# Mutating a nanobody against a bacterial DUF2442 domain-containing protein

Target, a DUF2442 domain-containing protein: MNPRVISVEAIKDHTLKLSFENNETRLFDVSPFLEKGIFKELQDYNYFKRVSVAFGSVEWPHEQDFSNDTLYLLSTSLDS

Starting nanobody, numbered sequentially along its chain: QVQLVESGGGLVQAGDSLRLSCAASGRFPTNTLIAWFRQAPGKEREFVAAISWDLELTYYADSVRGRFTISKDNAKNTVNLRMNSLKSEDTAIYYCAAIVVMRTKGLGPPNRSSYWGQGTQVTVSS

Folding the sequences together gives this model.
Amino acid sequence: MNPRVISVEAIKDHTLKLSFENNETRLFDVSPFLEKGIFKELQDYNYFKRVSVAFGSVEWPHEQDFSNDTLYLLSTSLDS
Amino acid sequence: QVQLVESGGGLVQAGDSLRLSCAASGRFPTNTLIAWFRQAPGKEREFVAAISWDLELTYYADSVRGRFTISKDNAKNTVNLRMNSLKSEDTAIYYCAAIVVMRTKGLGPPNRSSYWGQGTQVTVSS
Repeated sequence: MNPRVISVEAIKDHTLKLSFENNETRLFDVSPFLEKGIFKELQDYNYFKRVSVAFGSVEWPHEQDFSNDTLYLLSTSLDS
Repeated sequence: QVQLVESGGGLVQAGDSLRLSCAASGRFPTNTLIAWFRQAPGKEREFVAAISWDLELTYYADSVRGRFTISKDNAKNTVNLRMNSLKSEDTAIYYCAAIVVMRTKGLGPPNRSSYWGQGTQVTVSS
């Protein structure tokens, strides 16, 4: 099982900074989704920033979300 | 449900091209990406490229952008990864995976949101 998301921060370039329960921090690029279906609303940065943690993953108020596997497997590690 | 089988791996020289195929069976899943990952010995599995079935989008890791091309063949129900200008750093086992994109629209089996093939070895010699 991939680790669960415990915090999320919207940062520049439609990127999410994700903290996972195993102490990893990863960057997930939402840009490829921004022209597709319900994800088009995320193009508005004021709306994009309203992301929150839910169910070990993330969601937005109007029912956009991602699976935990999408977030973990397609993100890149952020060394600190 | 999607069942995945990779093929097309092999031994090639640096600078060569190689084409991997991922055959999917069963239903065509909506709400999924078909992705290639790779894992070299002693390293973590890393993302290579992905394509959505429904959203008409493609993704590439920076290390392969411009060299690798992912595409789908709806008639054969396959996803292909064309790898050009191969480097020794591309040596790895390459895995095909089906990844559920949205948690709330998951169409796969109830107990997981990713499905994996067995892997195919790519070895690039200098």

All structures here were computed, and the binding outcomes drawn from them are predictions, not measurements.

## R103F

Predicted affinity decreased with R103F in CDR3. The arginine had formed salt bridges with target E59 and D65 and rested against target F55. Phenylalanine kept the backbone hydrogen bond to D65 but lay against target D65 and S67, with no charge to offer the acidic patch. That probably explained the drop, although binder T104 also lost a hydrogen bond to D65.

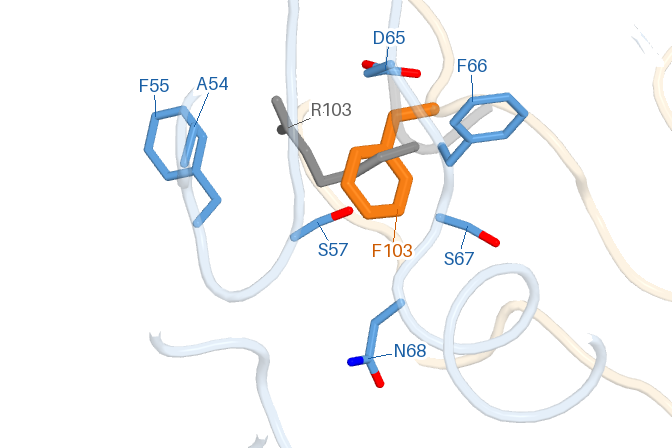
R103F near target F55, D65 and S67, with the old side chain gray, the new one orange and target residues blue. These views use one predicted model apiece and draw its polar contacts as dashes; the text follows the consensus of the predictions, so the two can differ.

## S113D

The CDR3 mutation S113D was expected to hurt binding. Serine had hydrogen-bonded to target D69, whereas aspartate lost that bond and put a negative charge beside it, a likely source of repulsion. Binder R103 also lost its salt bridge to target E59.

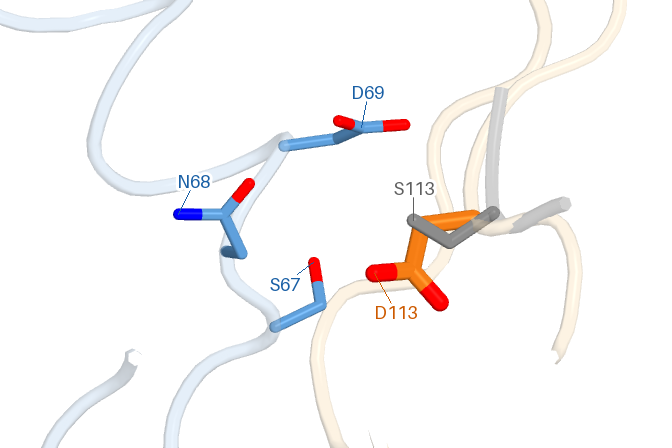
S113D beside target S67, N68 and D69.

## L55Y/R103L/S113N

This variant was inferior to the parent by the score. In CDR2, Y55 touched target K36 as leucine had. In CDR3, L103 gave up the salt bridges to target E59 and D65, while N113 hydrogen-bonded to the backbone of target D69. The missing charge was a plausible cause, but the mutations' effects could not be separated.

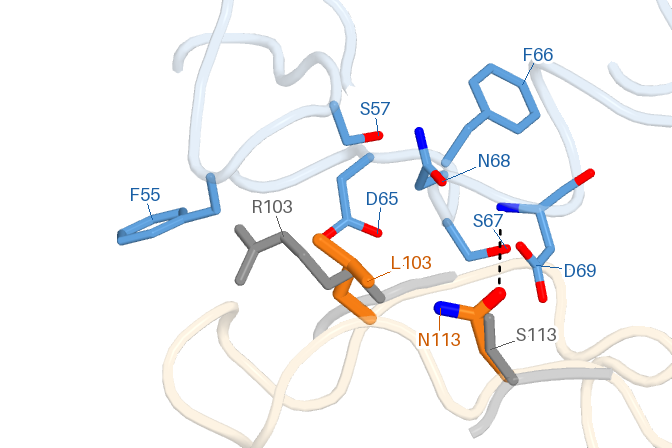
R103L/S113N with target F55, D65, S67 and D69.

## L55Q/R103G/S114N

By the model, L55Q/R103G/S114N was less likely to bind. Binder Q55 still met target K36, and binder N114 kept a hydrogen bond to target D69 but lost the one from its own backbone. Binder G103 only grazed target D65. Removing the arginine side chain was the most conspicuous change, though not necessarily the only costly one.

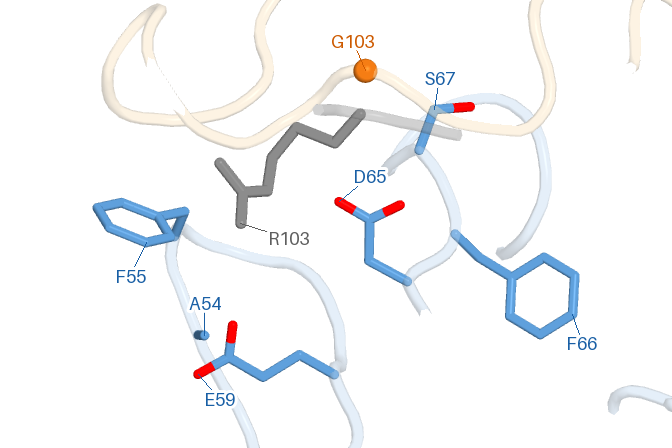
R103G near target F55, E59 and D65.

## V100Y/R103V/S113A

Together, these CDR3 mutations were expected to reduce affinity. Y100 preserved the hydrogen bonds to target S67 and T70, which came from the binder's backbone. However, V103 could not form salt bridges, A113 had no lasting contact with the target, and binder F47 and I99 slipped off target L74 and T70, respectively. Several losses may have added up.

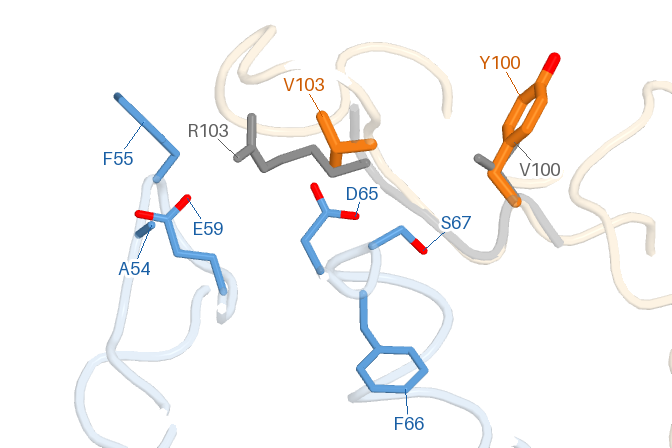
R103V/V100Y with target F55, E59, D65 and S67.

## T104R

Predicted affinity increased with T104R in CDR3, and this variant replaced the starting design as the parent. Threonine had hydrogen-bonded to target D65 through both backbone and side chain, and arginine retained only the backbone bond, so direct contacts did not explain the gain. An extra positive charge near target E63 and D65 may have improved electrostatic attraction.

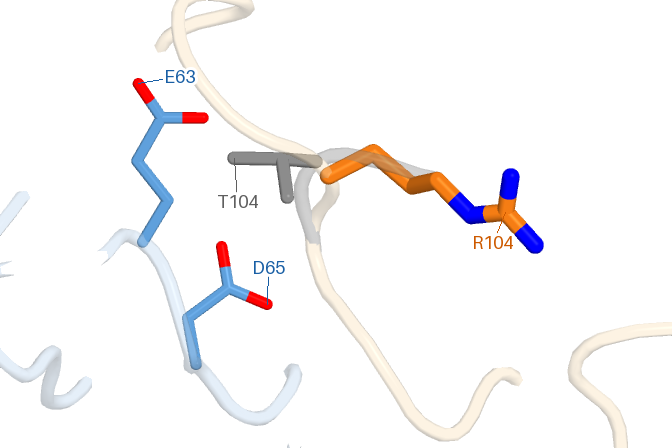
T104R beside target E63 and D65.

## Y59R/G108H/S113A

This combination was inferior by the score to the new parent. In CDR2, R59 stayed against target L74 but lost the tyrosine's contact with target P32. In CDR3, position 108 had no stable partner before or after, and A113 gave up the hydrogen bond to target D69. Gains elsewhere, including a salt bridge from binder D54 to target K36, apparently did not compensate.

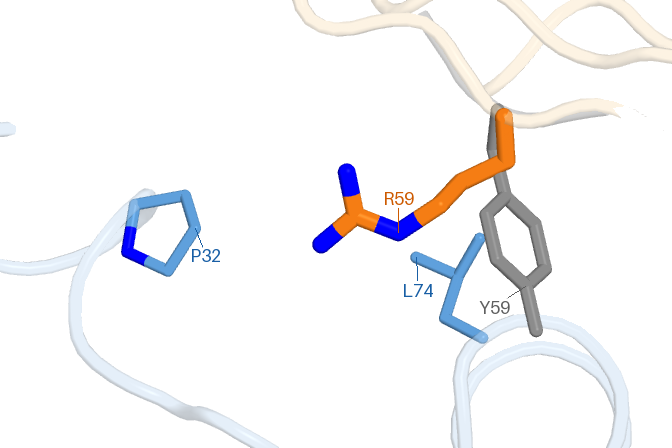
Y59R near target P32 and L74, with the old binder overlaid on the new pose.

## M102S

M102S in CDR3 sharply decreased predicted affinity. Methionine had reached target I38 and F39 as well as D65, while the short, polar serine touched only D65. The neighboring binder R103 also lost its salt bridges. This suggested that methionine both covered a hydrophobic patch and helped hold the loop against the acidic one.

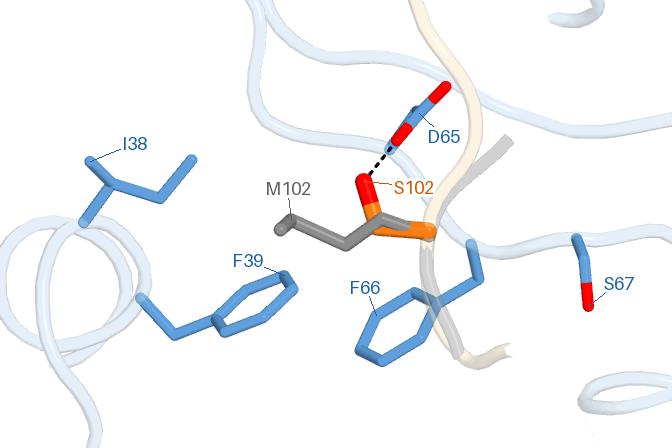
M102S with target I38, F39 and D65.

## I99P

The model made I99P far less likely to bind. This CDR3 isoleucine had nestled against target D69, T70 and L73. The variant could not be placed reliably on the target, so its contacts were unknown. Proline restricts the backbone and lacks an amide hydrogen, so it may have distorted the base of the loop.

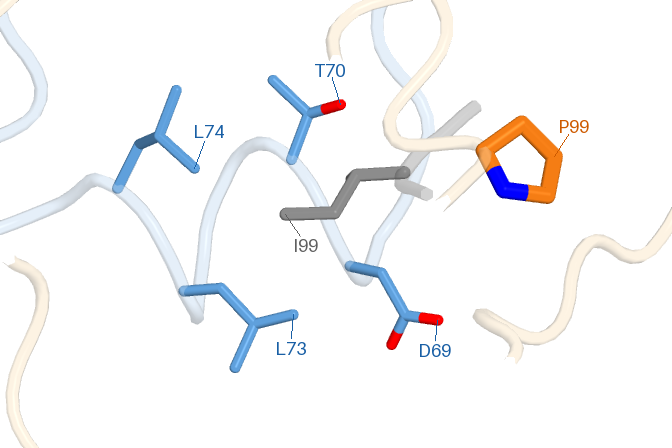
I99P overlaid on the parent's pose, near target D69, T70, L73 and L74.

## S113Y

S113Y was expected to hurt binding considerably. Tyrosine leaned on target S67 and abandoned the serine's hydrogen bond and close fit with target D69, while binder M102 lost touch with target I38. The ring was probably too large for a site that suited a small, neutral hydrogen-bonding group.

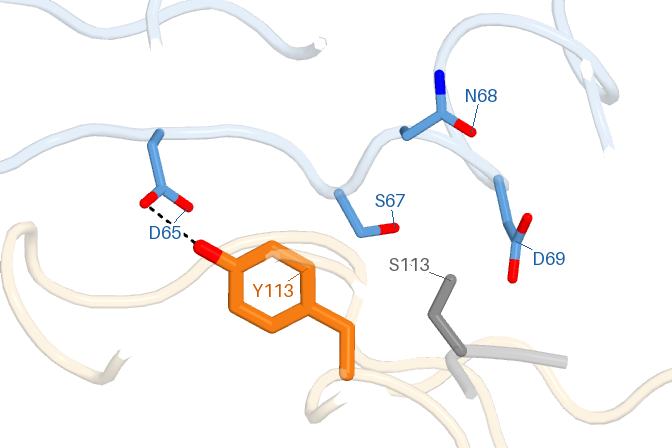
S113Y near target D65, S67 and D69.

## L33P

Predicted affinity fell steeply with L33P in CDR1. Leucine had only brushed target F33 and L74 in the parent, yet the variant had no dependable binding orientation. Such light contact could hardly account for the loss, so proline may have disturbed the nanobody's local fold.

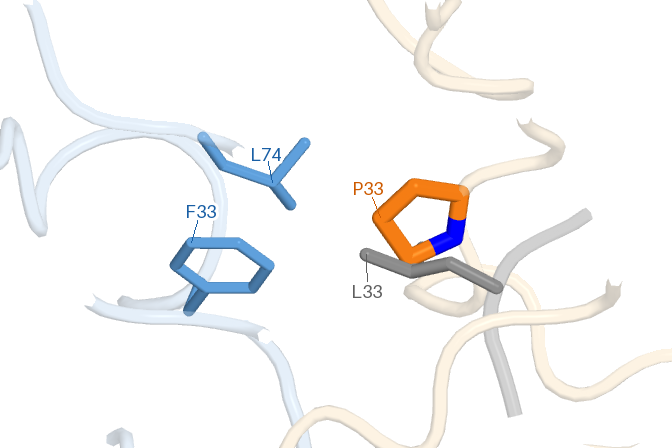
L33P with target F33 and L74.

## V100S/V101I/G108R

This CDR3 variant was less likely to bind, by the model. S100 kept the backbone hydrogen bonds to target S67 and T70. I101 occupied valine's place against target F33, F39 and F66 but lost its own backbone bond to T70, and R108 found no steady partner. These modest differences did not single out a cause.

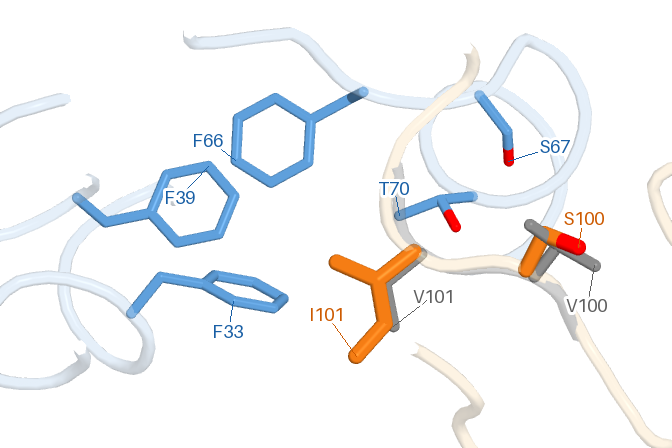
V101I/V100S among target F33, F39, F66, S67 and T70.

## R103I

R103I was expected to reduce affinity. Isoleucine retained the backbone hydrogen bond to target D65 and touched target S67, but lost the contact with target F55 and the salt bridges to E59 and D65. Having R104 next door in the binder apparently did not make R103 dispensable.

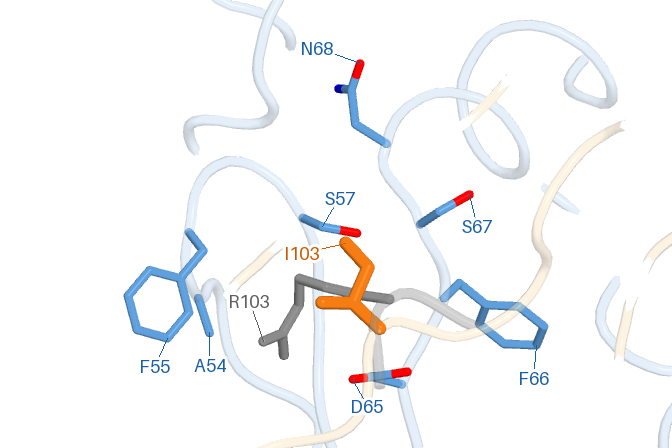
R103I near target F55, D65 and S67.

## S52L/V100S/V101I

This variant was superior by the score and became the parent. In CDR2, S52 had made no lasting contact, whereas leucine reached the hydrophobic target residues F33 and L74. Binder I101 sat against target F33 and F66 but no longer F39, and binder S100 kept its backbone bond to target S67.

The nanobody also shifted, bringing its L33 to target L74, its F47 to target L73 and its D54 into a salt bridge with target K36, while its Y59 left target P32. Added hydrophobic burial by L52 was a plausible explanation, but the earlier V100S/V101I variant also carried G108R, so the comparison did not isolate S52L.

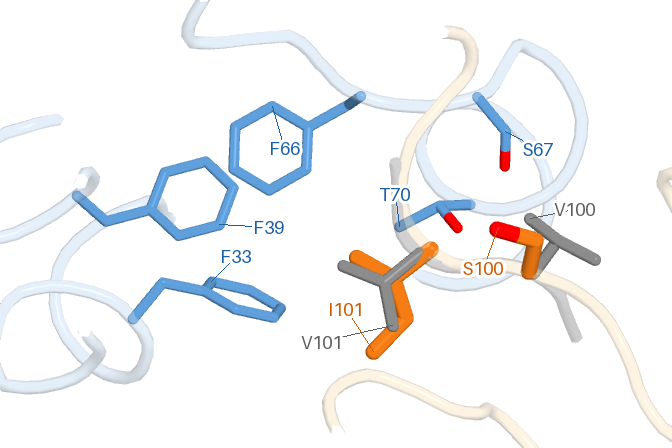
V101I/V100S with target F33, F39, F66, S67 and T70.

## L55V

Shortening a CDR2 side chain with L55V decreased predicted affinity. Leucine had rested on target P32, which valine could scarcely reach. Both are hydrophobic, so length seemed to matter here.

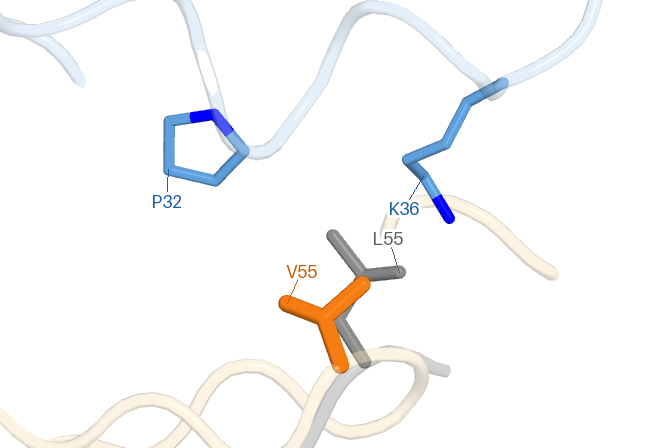
L55V near target P32 and K36.

## L57N

L57N, also in CDR2, was expected to enhance affinity and was carried forward. Both side chains lay against target P32, so the contacts offered no explanation. A polar residue might be better suited if this position is partly exposed to water.

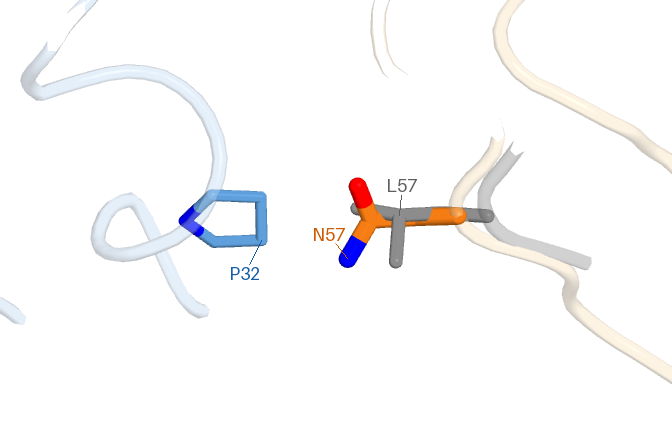
L57N beside target P32.

## S100N

By the score, S100N was inferior to the updated parent. Serine and asparagine made the same backbone hydrogen bonds to target S67 and T70, leaving the result unexplained at the interface. An effect on the shape of CDR3 was possible.

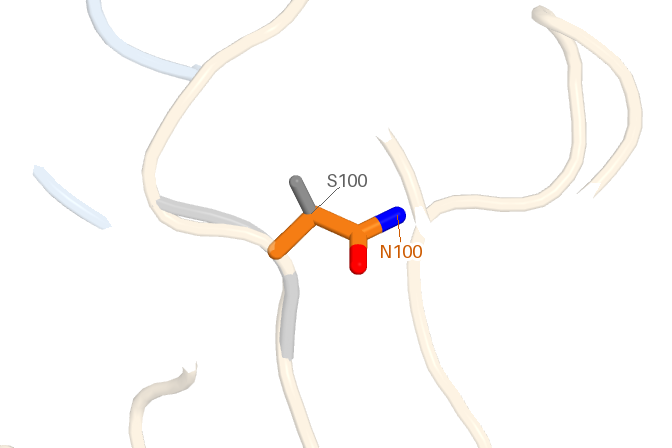
S100N, with no target residue close enough to be drawn.

## L33V

L33V in CDR1 was expected to hurt binding. Valine touched target L74 just as leucine had, so no missing partner accounted for the result. The shorter, beta-branched side chain may have filled the space less well.

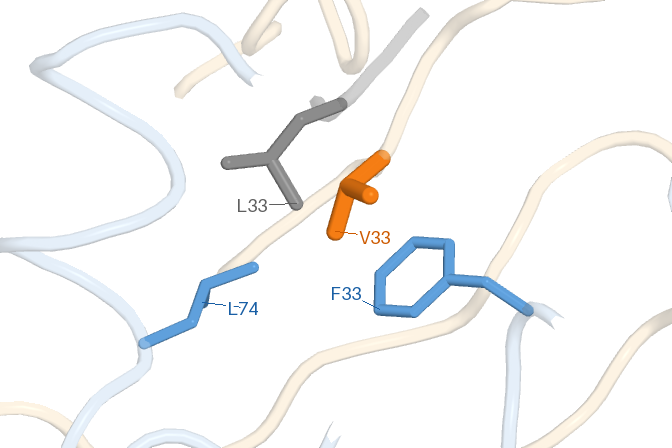
L33V near target F33 and L74.

## R103W

Predicted affinity decreased greatly with R103W. Tryptophan kept the backbone bond to target D65 and spread over target S57, S67 and N68, but lost the D65 salt bridge and the contact with target F55. Binder R104 also lost its hydrogen bond to the backbone of target E63. A broad aromatic surface seemed a poor substitute for positive charge.

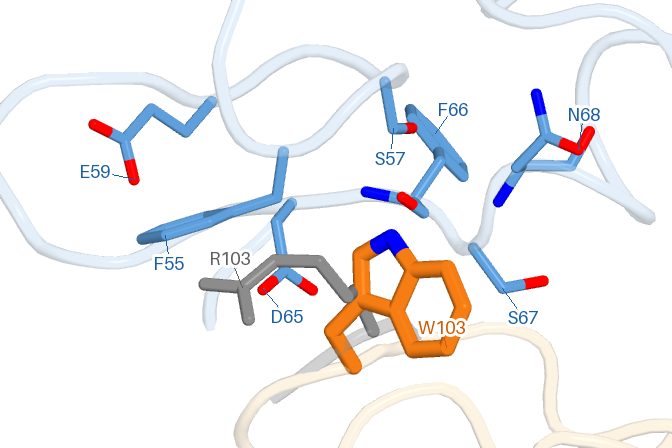
R103W among target F55, S57, D65, S67 and N68.

## The resulting design and what the predictions favored

The best design overall carried S52L/L57N/V100S/V101I/T104R. It was far more likely to bind than the starting nanobody, by the model, and its interface was predicted with confidence.

Final sequence: QVQLVESGGGLVQAGDSLRLSCAASGRFPTNTLIAWFRQAPGKEREFVAAILWDLENTYYADSVRGRFTISKDNAKNTVNLRMNSLKSEDTAIYYCAAISIMRRKGLGPPNRSSYWGQGTQVTVSS

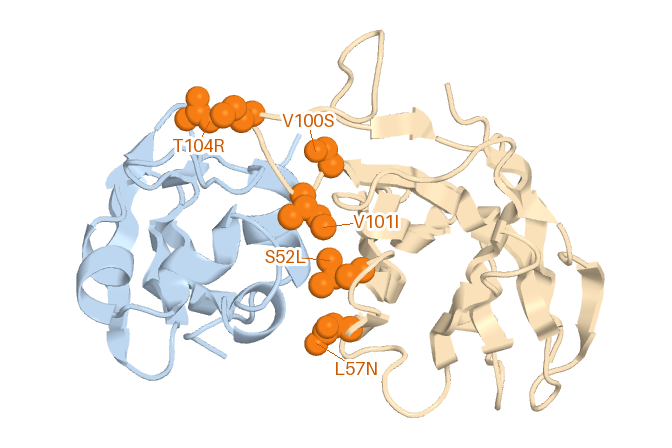
The whole final complex, with the target pale blue, the binder pale orange and the side chains that differ from the start as orange spheres.

The predictions favored a CDR3 that brought positive charge to the target's acidic patch and hydrophobic side chains to its phenylalanines. In the final complex, binder R103 paired with target D65 and rested on target F55, while binder R104 formed salt bridges with target E59 and D65. Binder I101 covered target F33 and F66, and the long M102 reached target F39. Backbone hydrogen bonds from binder positions 100 and 101 tied the loop to target S67 and T70.

Around this core, the models favored leucines at binder positions 33, 52 and 55, facing the target surface formed by P32, F33 and L74. Binder F37, F47 and Y59 added aromatic contacts with target L73 and L74, binder D54 paired with target K36, and asparagine was preferred over leucine at binder position 57.

The predictions argued against proline at binder positions 33 and 99, and against shortening binder L33, L55 or M102. Every variant that replaced binder R103 or S113 fared worse, which favored keeping arginine at 103 and a small, neutral serine at 113, with neither negative charge nor a bulky ring beside target D69.